Biochemist: The target is the CBM20 domain of putative glycerophosphocholine phosphodiesterase GPCPD1 homolog 1 from Caenorhabditis elegans: MDQDYKAHFKVFCSEVREWEKIHVVGSLPVLGEWNPRKSFPLTKSTDEENTFHAIVSVPSSIKEFNFRYIRVMYLDPSENNTSEPIMVLSKWETFNNARTCLIGVESQDGVARKNITDQFGS

The starting antibody Fv, numbered sequentially along each chain, is: VH: QVQLVQSGAEVKKPGSSVKVSCKASGYSFNRYPINWVRQAPGQGLEYLGIIYPFPRGTNYNEKFKGRVTITADKSTSTAYMELSSLRSEDTAVYYCARDDITDEGVITPGAVWGQGTMVTVSS VL: DVVMTQSPLSLPVTLGQPASISCRSSQSLLYNLGINSLYWFQQRPGQSPRRLIYQASNRDSGVPDRFSGSGSGTDFTLKISRVEAEDVGVYYCMQYLDHPATFGQGTKLEIK

This is the structural model for those sequences.
């Protein structure tokens, strides 16, 4: 039985504003199938400036997927509304082609893993 | 019904400041960004900047070199644009415009516009 | 800044005839598969601008179907299939992808 592998995203973005967050959006269901509102959130690193990362489980049957990084923000609907904040796209990566992750078969600690290191917008 | 109602026309001297108000109604003020745009007589549209009323984020067109300040007051549902160190070339109609948001979360500009505020700078 | 270039700048049209306005950007406005950050506005004499088209090709509510937008990447077109007297005004394209937002120079549509 094939196991999921772990896609480790790491991206640098110095232009991110303090009210923004970095997400990854892409072809996979876990990446929202290109819907920014279903994108996967990255966490800001405490050890590296302007660095954001996430670990995403990808089914082993997936040999290739496409993605981009987006900057998002959350808008508060009102002071009297307890519904979820509205997530909006602040900035999309601006180059023409989506990034591609191809499976390389690498195992570390017995877990299939793919490391992805990028700089926002390049 | 979504409306943006701006303050009245102003005549100013060079070197002074003007503060234009934009009162919003018919929607949740904090939910939608407001842009400011101006139009000199007989000229095209020029972008000044944006405010996100929550979390009070702003982004300005650097062509104005810090002369533009955009603020918002949630208690009155009003956005303000202040332009300092006025020059004769700042004579223009100033507009506020509210963005809209698509189902996918994309912000789209200029869905609703204020009526405009004429600012005349002359000695 | 992204430069938006409109053509023509002056467009005299006979009533009932089609009109076409071109807008070209100095960089691609495509930010999602099939979605472009390009907007069209109409400004009638003495009035505030009014949005006609969002994301290159979607008509806003209340905009007559004689208006249509097309294009992708760097080249965009606004078409009016049959010009009416009420269409007189200045038309602007606008990019909203990169800060600062920028407008084309405007196209003045007149009935000849």
């Amino acid at each position: 039985m094939d196991q999921d592998y772990k896609a480790h995203f790491k991206v640098f973005c110095s232009e991110v504003r303090e009210w923004e967050k970095i997400h990854v959006v892409g072809s996979l269901p876990v990446l929202g199938e290109w819907n920014p509102r279903k994108s996967f959130p990255l966490t800001k690193s405490t050890d590296e400036e302007n660095t954001f990362h996430a670990i995403v489980s990808v089914p082993s049957s997936i040999k290739e997927f496409n993605f981009r990084y987006i900057r998002v923000m959350y808008l508060d609907p009102s002071e009297n509304n307890t519904s979820e904040p509205i997530m909006v796209l602040s900035k999309w990566e601006t180059f023409n082609n989506a990034r591609t992750c191809l499976i390389g078969v690498e195992s570390q600690d017995g877990v299939a893993r793919k490391n992805i290191t990028d700089q926002f917008g390049s | 019904q979504v409306q943006l109602v701006q303050s009245g026309a102003e005549v100013k001297k060079p070197g002074s400041s003007v503060k234009v108000s934009c009162k919003a109604s018919g929607y949740s003020f904090n939910r939608y960004p407001i842009n400011w745009v101006r139009q000199a007589p007989g000229q095209g549209l020029e972008y000044l900047g944006i405010i996100y009323p929550f979390p009070r984020g702003t982004n300005y067109n650097e062509k104005f070199k810090g002369r533009v300040t955009i603020t918002a007051d949630k208690s009155t549902s009003t956005a303000y644009m202040e332009l300092s160190s006025l020059r004769s070339e700042d004579t223009a109609v100033y507009y506020c415009a509210r963005d809209d948001i698509t189902d996918e979360g994309v912000i789209t500009p200029g869905a609703v516009w204020g009526q405009g505020t004429m600012v005349t700078v002359s000695s | 800044d992204v430069v938006m270039t409109q053509s023509p700048l002056s467009l005299p049209v006979t009533l009932g005839q089609p009109a076409s306005i071109s807008c070209r950007s100095s960089q691609s406005l495509l930010y999602n598969l099939g979605i472009n950050s390009l907007y069209w506005f109409q400004q009638r004499p003495g009035q505030s601008p009014r949005r006609l088209i969002y994301q290159a090709s979607n008509r806003d509510s209340g905009v007559p179907d004689r208006f249509s937008g097309s294009g992708s990447g760097t080249d965009f077109t606004l078409k009016i299939s049959r010009v009416e007297a009420e269409d007189v005004g200045v038309y602007y394209c606008m990019q909203y992808l990169d800060h600062p937002a920028t407008f084309g120079q405007g196209t003045k549509l007149e009935i000849k």

Structural biologist: All the structures and binding outcomes here are computed, and none has been measured.

Biochemist: What's the binding verdict on the first step, VH S28→T, N30→T and F54→G?

Structural biologist: Favorable: stronger predicted binding, making this our reference, the best design so far. Glycine removes the CDR-H2 ring that lay against target D76, while both threonines only graze that loop. VH R31 gains a salt bridge to D76, and VH K74 stops packing on target E79. The acidic loop may prefer less bulk nearby, but no single mutation can take the credit.

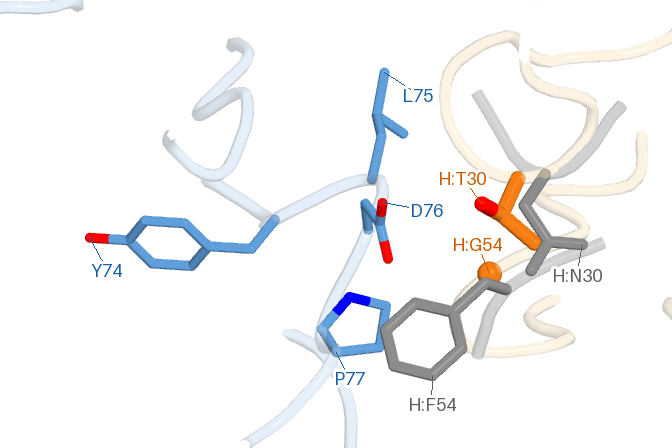
VH F54→G and N30→T beside target L75, D76 and P77, with old side chains gray, new ones orange and target residues blue. These views use one predicted model apiece and draw its polar contacts as dashes; only those that persist from model to model count as bonds in the text.

Biochemist: Do VH I101→Y and G105→T with VL D98→E make a weaker binder?

Structural biologist: Not weaker, just about equivalent in the prediction, so the reference stays. In CDR-H3, tyrosine adds target I86 to its contacts, and threonine meets target R37, M87 and V88 while keeping the backbone hydrogen bond to L89. VL E98 pairs with target K91. Contacts also come and go elsewhere, with no net benefit.

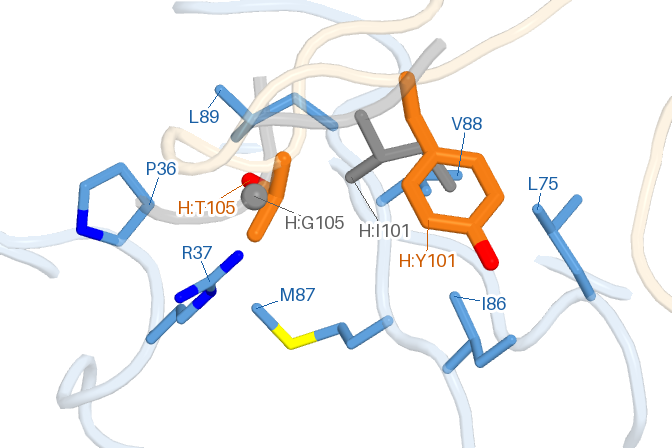
VH G105→T and I101→Y near target R37, L75 and I86 through L89.

Biochemist: Is the VH Y32→H variant a stronger binder than the reference?

Structural biologist: Yes, slightly stronger as modelled, and it carries forward. Neither ring touches the target consistently from this CDR-H1 position, and VH Y52 loses its packing on target L75. The contacts don't explain the small gain.

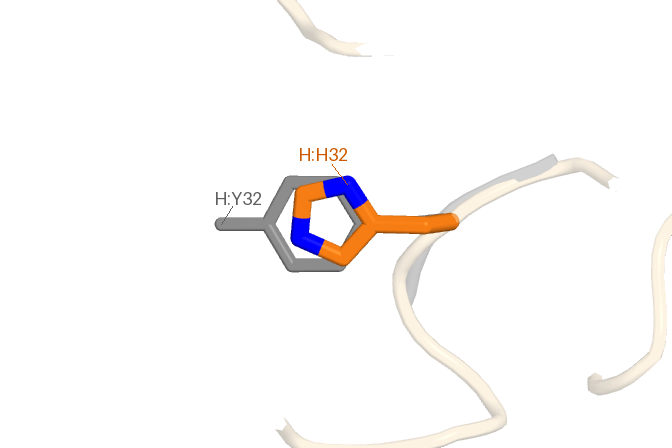
VH Y32→H, with no target residue close enough to draw.

Biochemist: Do VH T30→N, G57→V and G105→Y enhance affinity?

Structural biologist: No, predicted affinity is diminished, and they are dropped. Valine rests against target W19 and tyrosine against target P36 and R37, but position 30 loses its hydrogen bond to target D76. The antibody also shifts, separating VH P55 from target W19 and VL Y31 from target W92. Accommodating the larger side chains may cost more than they contribute.

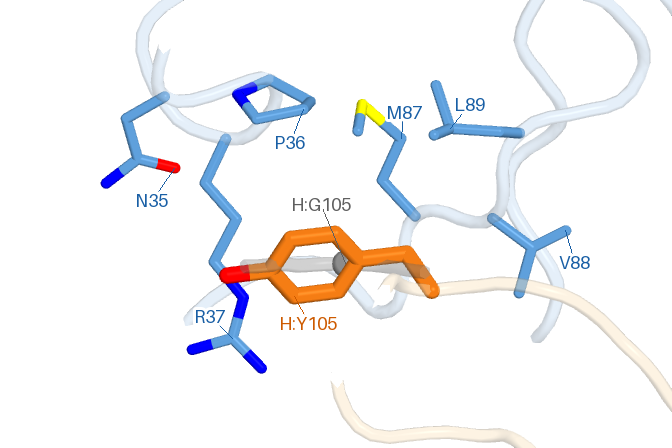
VH G105→Y near target P36, R37 and L89.

Biochemist: What's your best estimate: does VL D98→E strengthen, weaken or preserve binding?

Structural biologist: Preserves it, by this prediction, and the reference keeps aspartate. Either acid in CDR-L3 forms a salt bridge with target K91, suggesting that the flexible lysine accommodates both lengths.

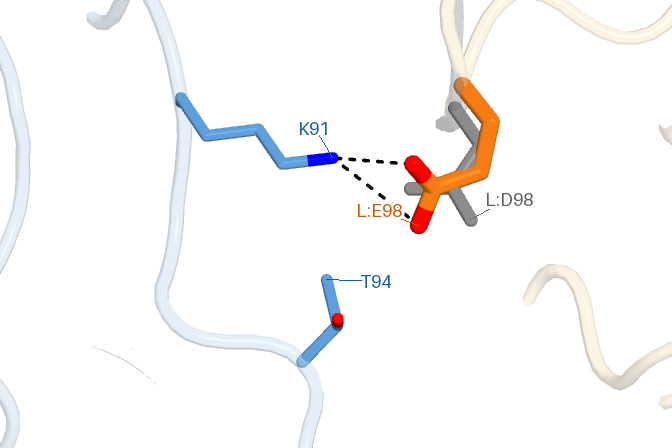
VL D98→E beside target K91 and T94.

Biochemist: Do VH G57→N and T58→M hurt binding?

Structural biologist: Yes, they hurt predicted binding, so neither stays. Asparagine settles against target W19 while VH P55 loses that contact. Methionine finds no stable partner, and the backbone hydrogen bond from position 58 to target R17 disappears. This looks like a poor exchange for CDR-H2, though I can't separate the mutations' effects.

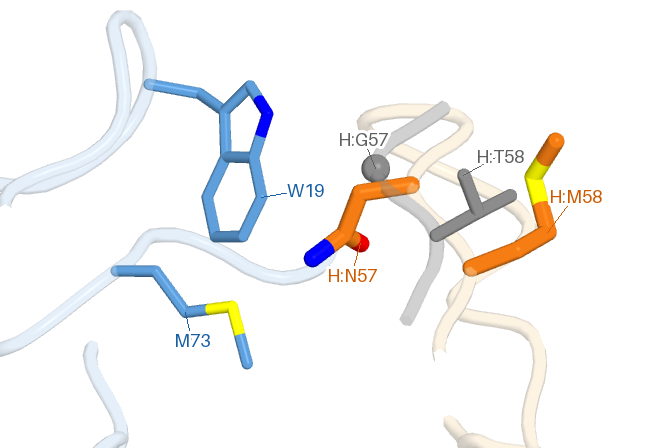
VH G57→N and T58→M near target W19 and M73.

Biochemist: What's the verdict on VH Y52→V?

Structural biologist: Unfavorable: far weaker predicted binding, so tyrosine stays. Valine still touches target M73, but the antibody repositions and VH R31 loses its salt bridge to target D76. I infer that the broad aromatic ring in CDR-H2 seats the antibody in a way that a short, branched side chain cannot.

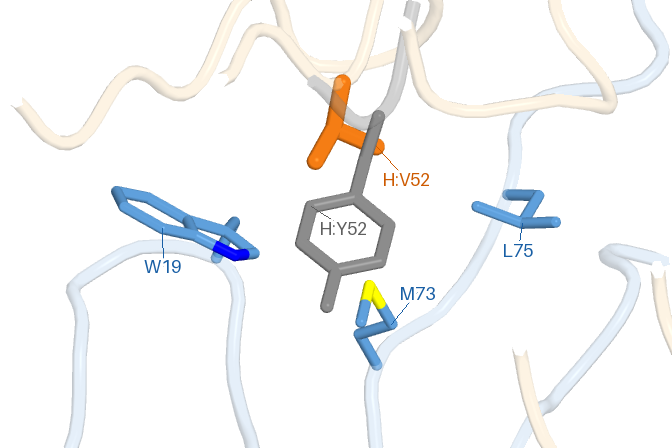
VH Y52→V among target W19, M73 and L75.

Biochemist: I wonder whether VH T30→K, E104→Y and G105→Y make a weaker binder.

Structural biologist: Not weaker, just comparable as computed, and the reference is unchanged. Lysine replaces a hydrogen bond to target D76 with a salt bridge. VH Y104 only brushes target L89, while VH Y105 hydrogen-bonds to target R37 and lies along I86 through V88. Exposed polar groups must shed water to pair up, which may offset the new interactions.

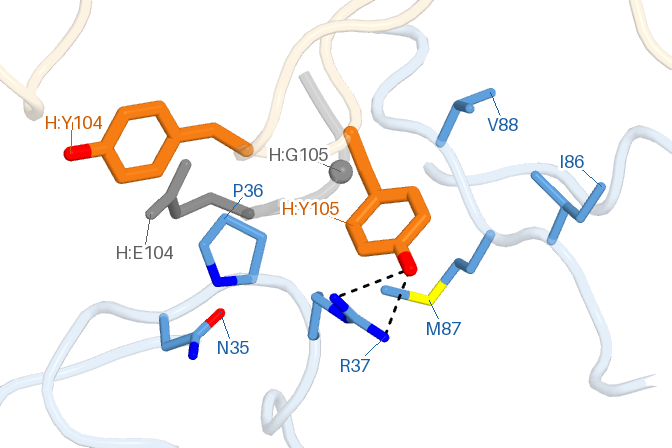
VH G105→Y and E104→Y near target N35 through R37 and I86 through V88.

Biochemist: Is VH E104→L with VL N32→P stronger than the reference?

Structural biologist: Yes, it is predicted to be stronger, and both are kept. Proline in CDR-L1 retains contact with target W92 and exchanges target W34 for R68. Leucine, like glutamate, only skims target N35 through R37. Stiffening the light-chain loop or removing a loosely engaged charge could help. The gain comes even though VH T30 and R31 lose their polar links to target D76.

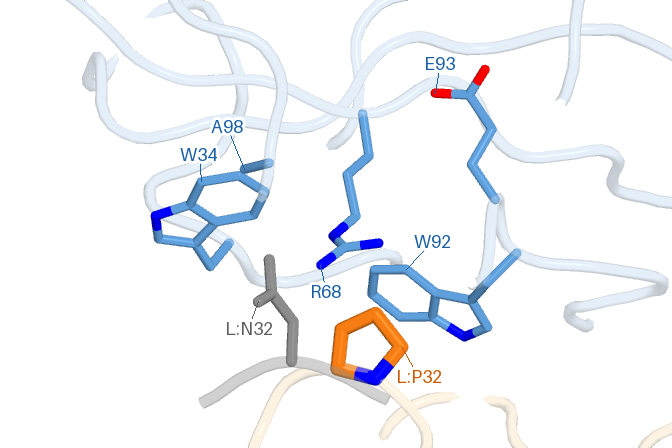
VL N32→P beside target W34, R68 and W92.

Biochemist: Does the variant with VH T30→Y, R31→Y and G57→L show enhanced affinity?

Structural biologist: No, expected affinity is comparable, so we keep the reference. Position 30 gives up packing on target D76, and position 31 takes it on while holding target I86. Leucine meets target W19 as VH P55 leaves it, and the polar links to target R17 and K91 are lost. The trades appear to cancel.

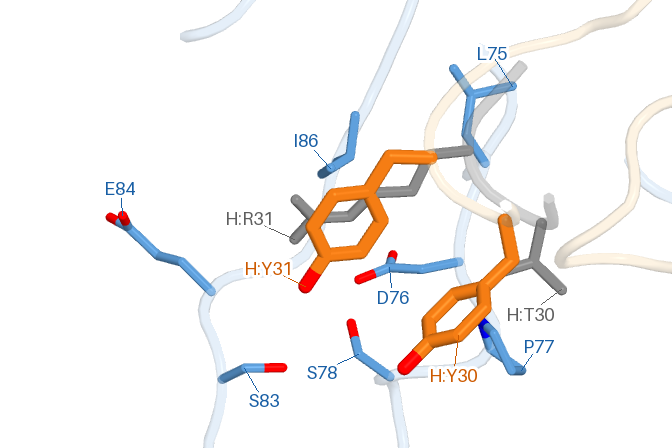
VH R31→Y and T30→Y near target L75, D76 and I86.

Biochemist: Would you estimate that VH T58→V strengthens, weakens or preserves binding?

Structural biologist: Preserves it, by the computed estimate, and the reference stands. The backbone hydrogen bond to target R17 gives way to a glancing contact, while VH T30 and R31 recover their polar links to target D76. Either these balance or none is decisive.

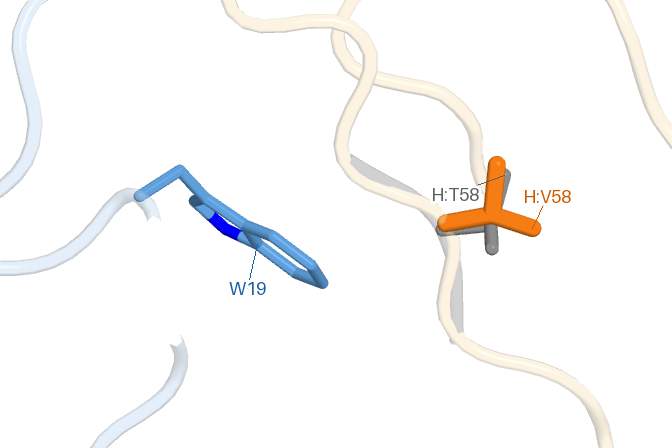
VH T58→V beside target W19.

Biochemist: Do VH T58→V and D103→E with VL Y31→D hurt binding?

Structural biologist: No, they help predicted binding, and this becomes the reference. VL D31 still packs against target W92 and adds a hydrogen bond, for which a carboxylate is a good acceptor. VH E103, like the aspartate before it, hardly reaches target R37. VH R31 regains its bridge to target D76, and VH Y52 returns to target L75. Valine alone was neutral, so the W92 bond is a plausible contributor, though it isn't isolated.

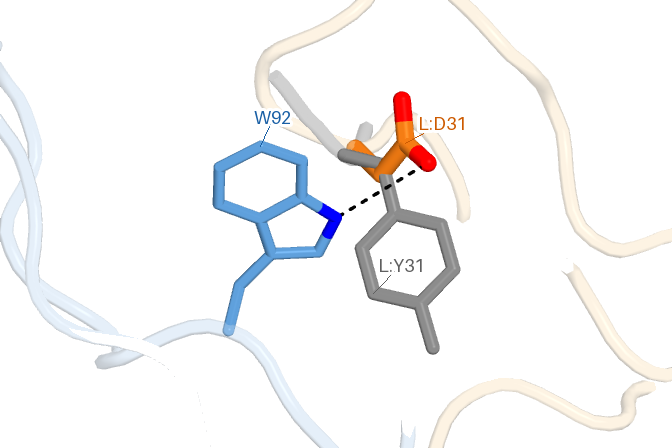
VL Y31→D beside target W92.

Biochemist: What's the binding verdict on VH P33→Y?

Structural biologist: Unfavorable: weaker modelled binding, so CDR-H1 keeps its proline. Proline rests on target L75, and tyrosine extends to target M73 and V88 as well. But VH Y52, P55 and I101 all lose their hold on L75, suggesting that the ring crowds out a well-fitted cluster.

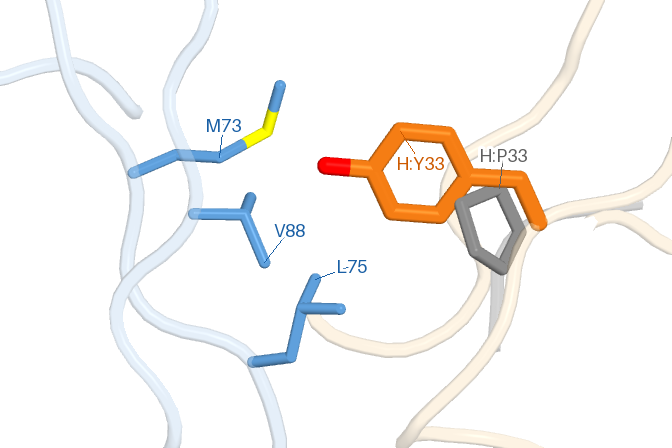
VH P33→Y among target M73, L75 and V88.

Biochemist: Could you tell me if VH Y52→D and G105→D with VL D98→I make a weaker binder?

Structural biologist: Yes, a far weaker one in the prediction, and all are discarded. The complex can't be placed reliably, so I can reason only from the old contacts. The mutations swap the ring on target M73 and L75 for a charge, put another acid by target L89, and remove the partner of target K91. Any of these could be costly.

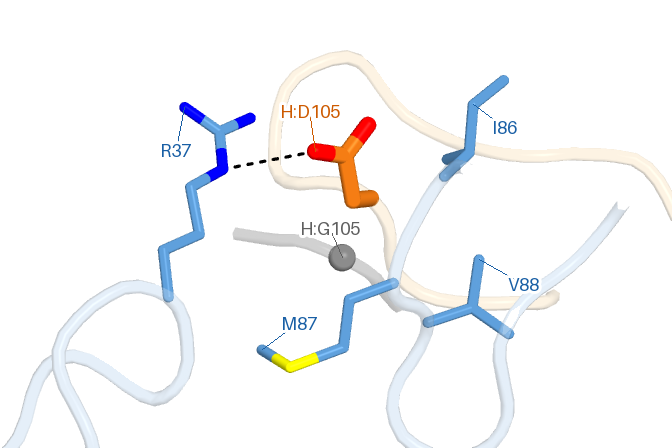
VH G105→D with target R37, I86, M87 and V88.

Biochemist: Is the variant with VH G54→F, VH N59→E and VL D31→F stronger than the reference?

Structural biologist: No, it is predicted to be weaker, and the reference holds. VH F54 covers target L75 through P77, but VH P55 and I101 come off L75. VH E59 turns a hydrogen bond with target R17 into a salt bridge, yet sits near the like charge of target E20. VL F31 touches target W92 without the hydrogen bond. Crowding, repulsion and the lost bond may each contribute.

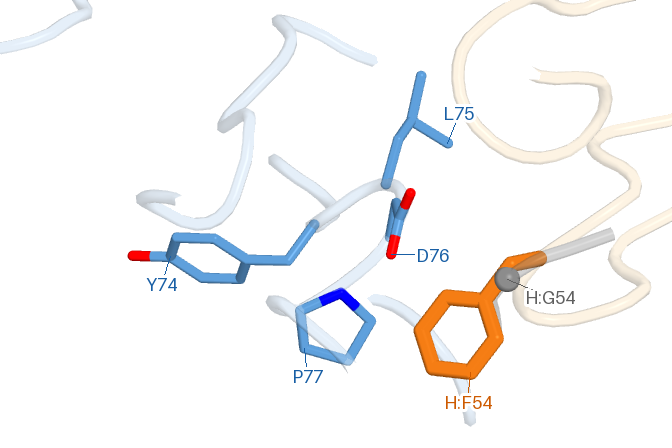
VH G54→F beside target L75, D76 and P77.

Biochemist: Which design is best overall?

Structural biologist: The one from step twelve, predicted to bind far more strongly than the start, with a confidently modelled interface. It carries VH S28→T, N30→T, Y32→H, F54→G, T58→V, D103→E and E104→L, plus VL Y31→D and N32→P.

Its sequence is: VH: QVQLVQSGAEVKKPGSSVKVSCKASGYTFTRHPINWVRQAPGQGLEYLGIIYPGPRGVNYNEKFKGRVTITADKSTSTAYMELSSLRSEDTAVYYCARDDITELGVITPGAVWGQGTMVTVSS VL: DVVMTQSPLSLPVTLGQPASISCRSSQSLLDPLGINSLYWFQQRPGQSPRRLIYQASNRDSGVPDRFSGSGSGTDFTLKISRVEAEDVGVYYCMQYLDHPATFGQGTKLEIK

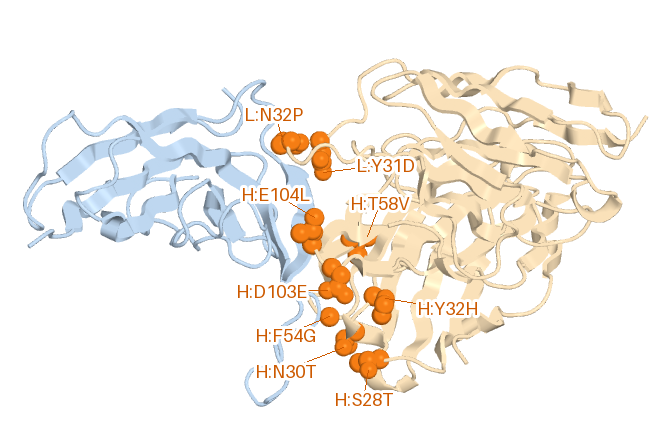
The final complex, with the target pale blue, the binder pale orange and side chains that differ from the start as orange spheres.

Biochemist: What does this target want from a binder?

Structural biologist: The predictions favor a closely fitted hydrophobic center. That means an aromatic VH Y52 on target M73 and L75, compact prolines at VH 33 and 55 around L75, and isoleucines at VH 101 and 107 on target V88. VH G105 bonds to the target strand at L89 through its backbone, and no variant with a side chain there improves.

On the light chain, they favor D31, P32 and L33 around target W92, combining a hydrogen-bond acceptor with nonpolar packing, and either acid at VL 98 for target K91. VH N59 bonds to target R17 and VH R31 to target D76, though that salt bridge seems dispensable.

They argue against shrinking VH 52 or putting a large ring at VH 33. With less certainty, since the mutations come in groups, they favor keeping glycine at VH 54 and 57 and avoiding acids in the hydrophobic center or near target E20. Above all, they favor side chains that leave room for their neighbors around target L75.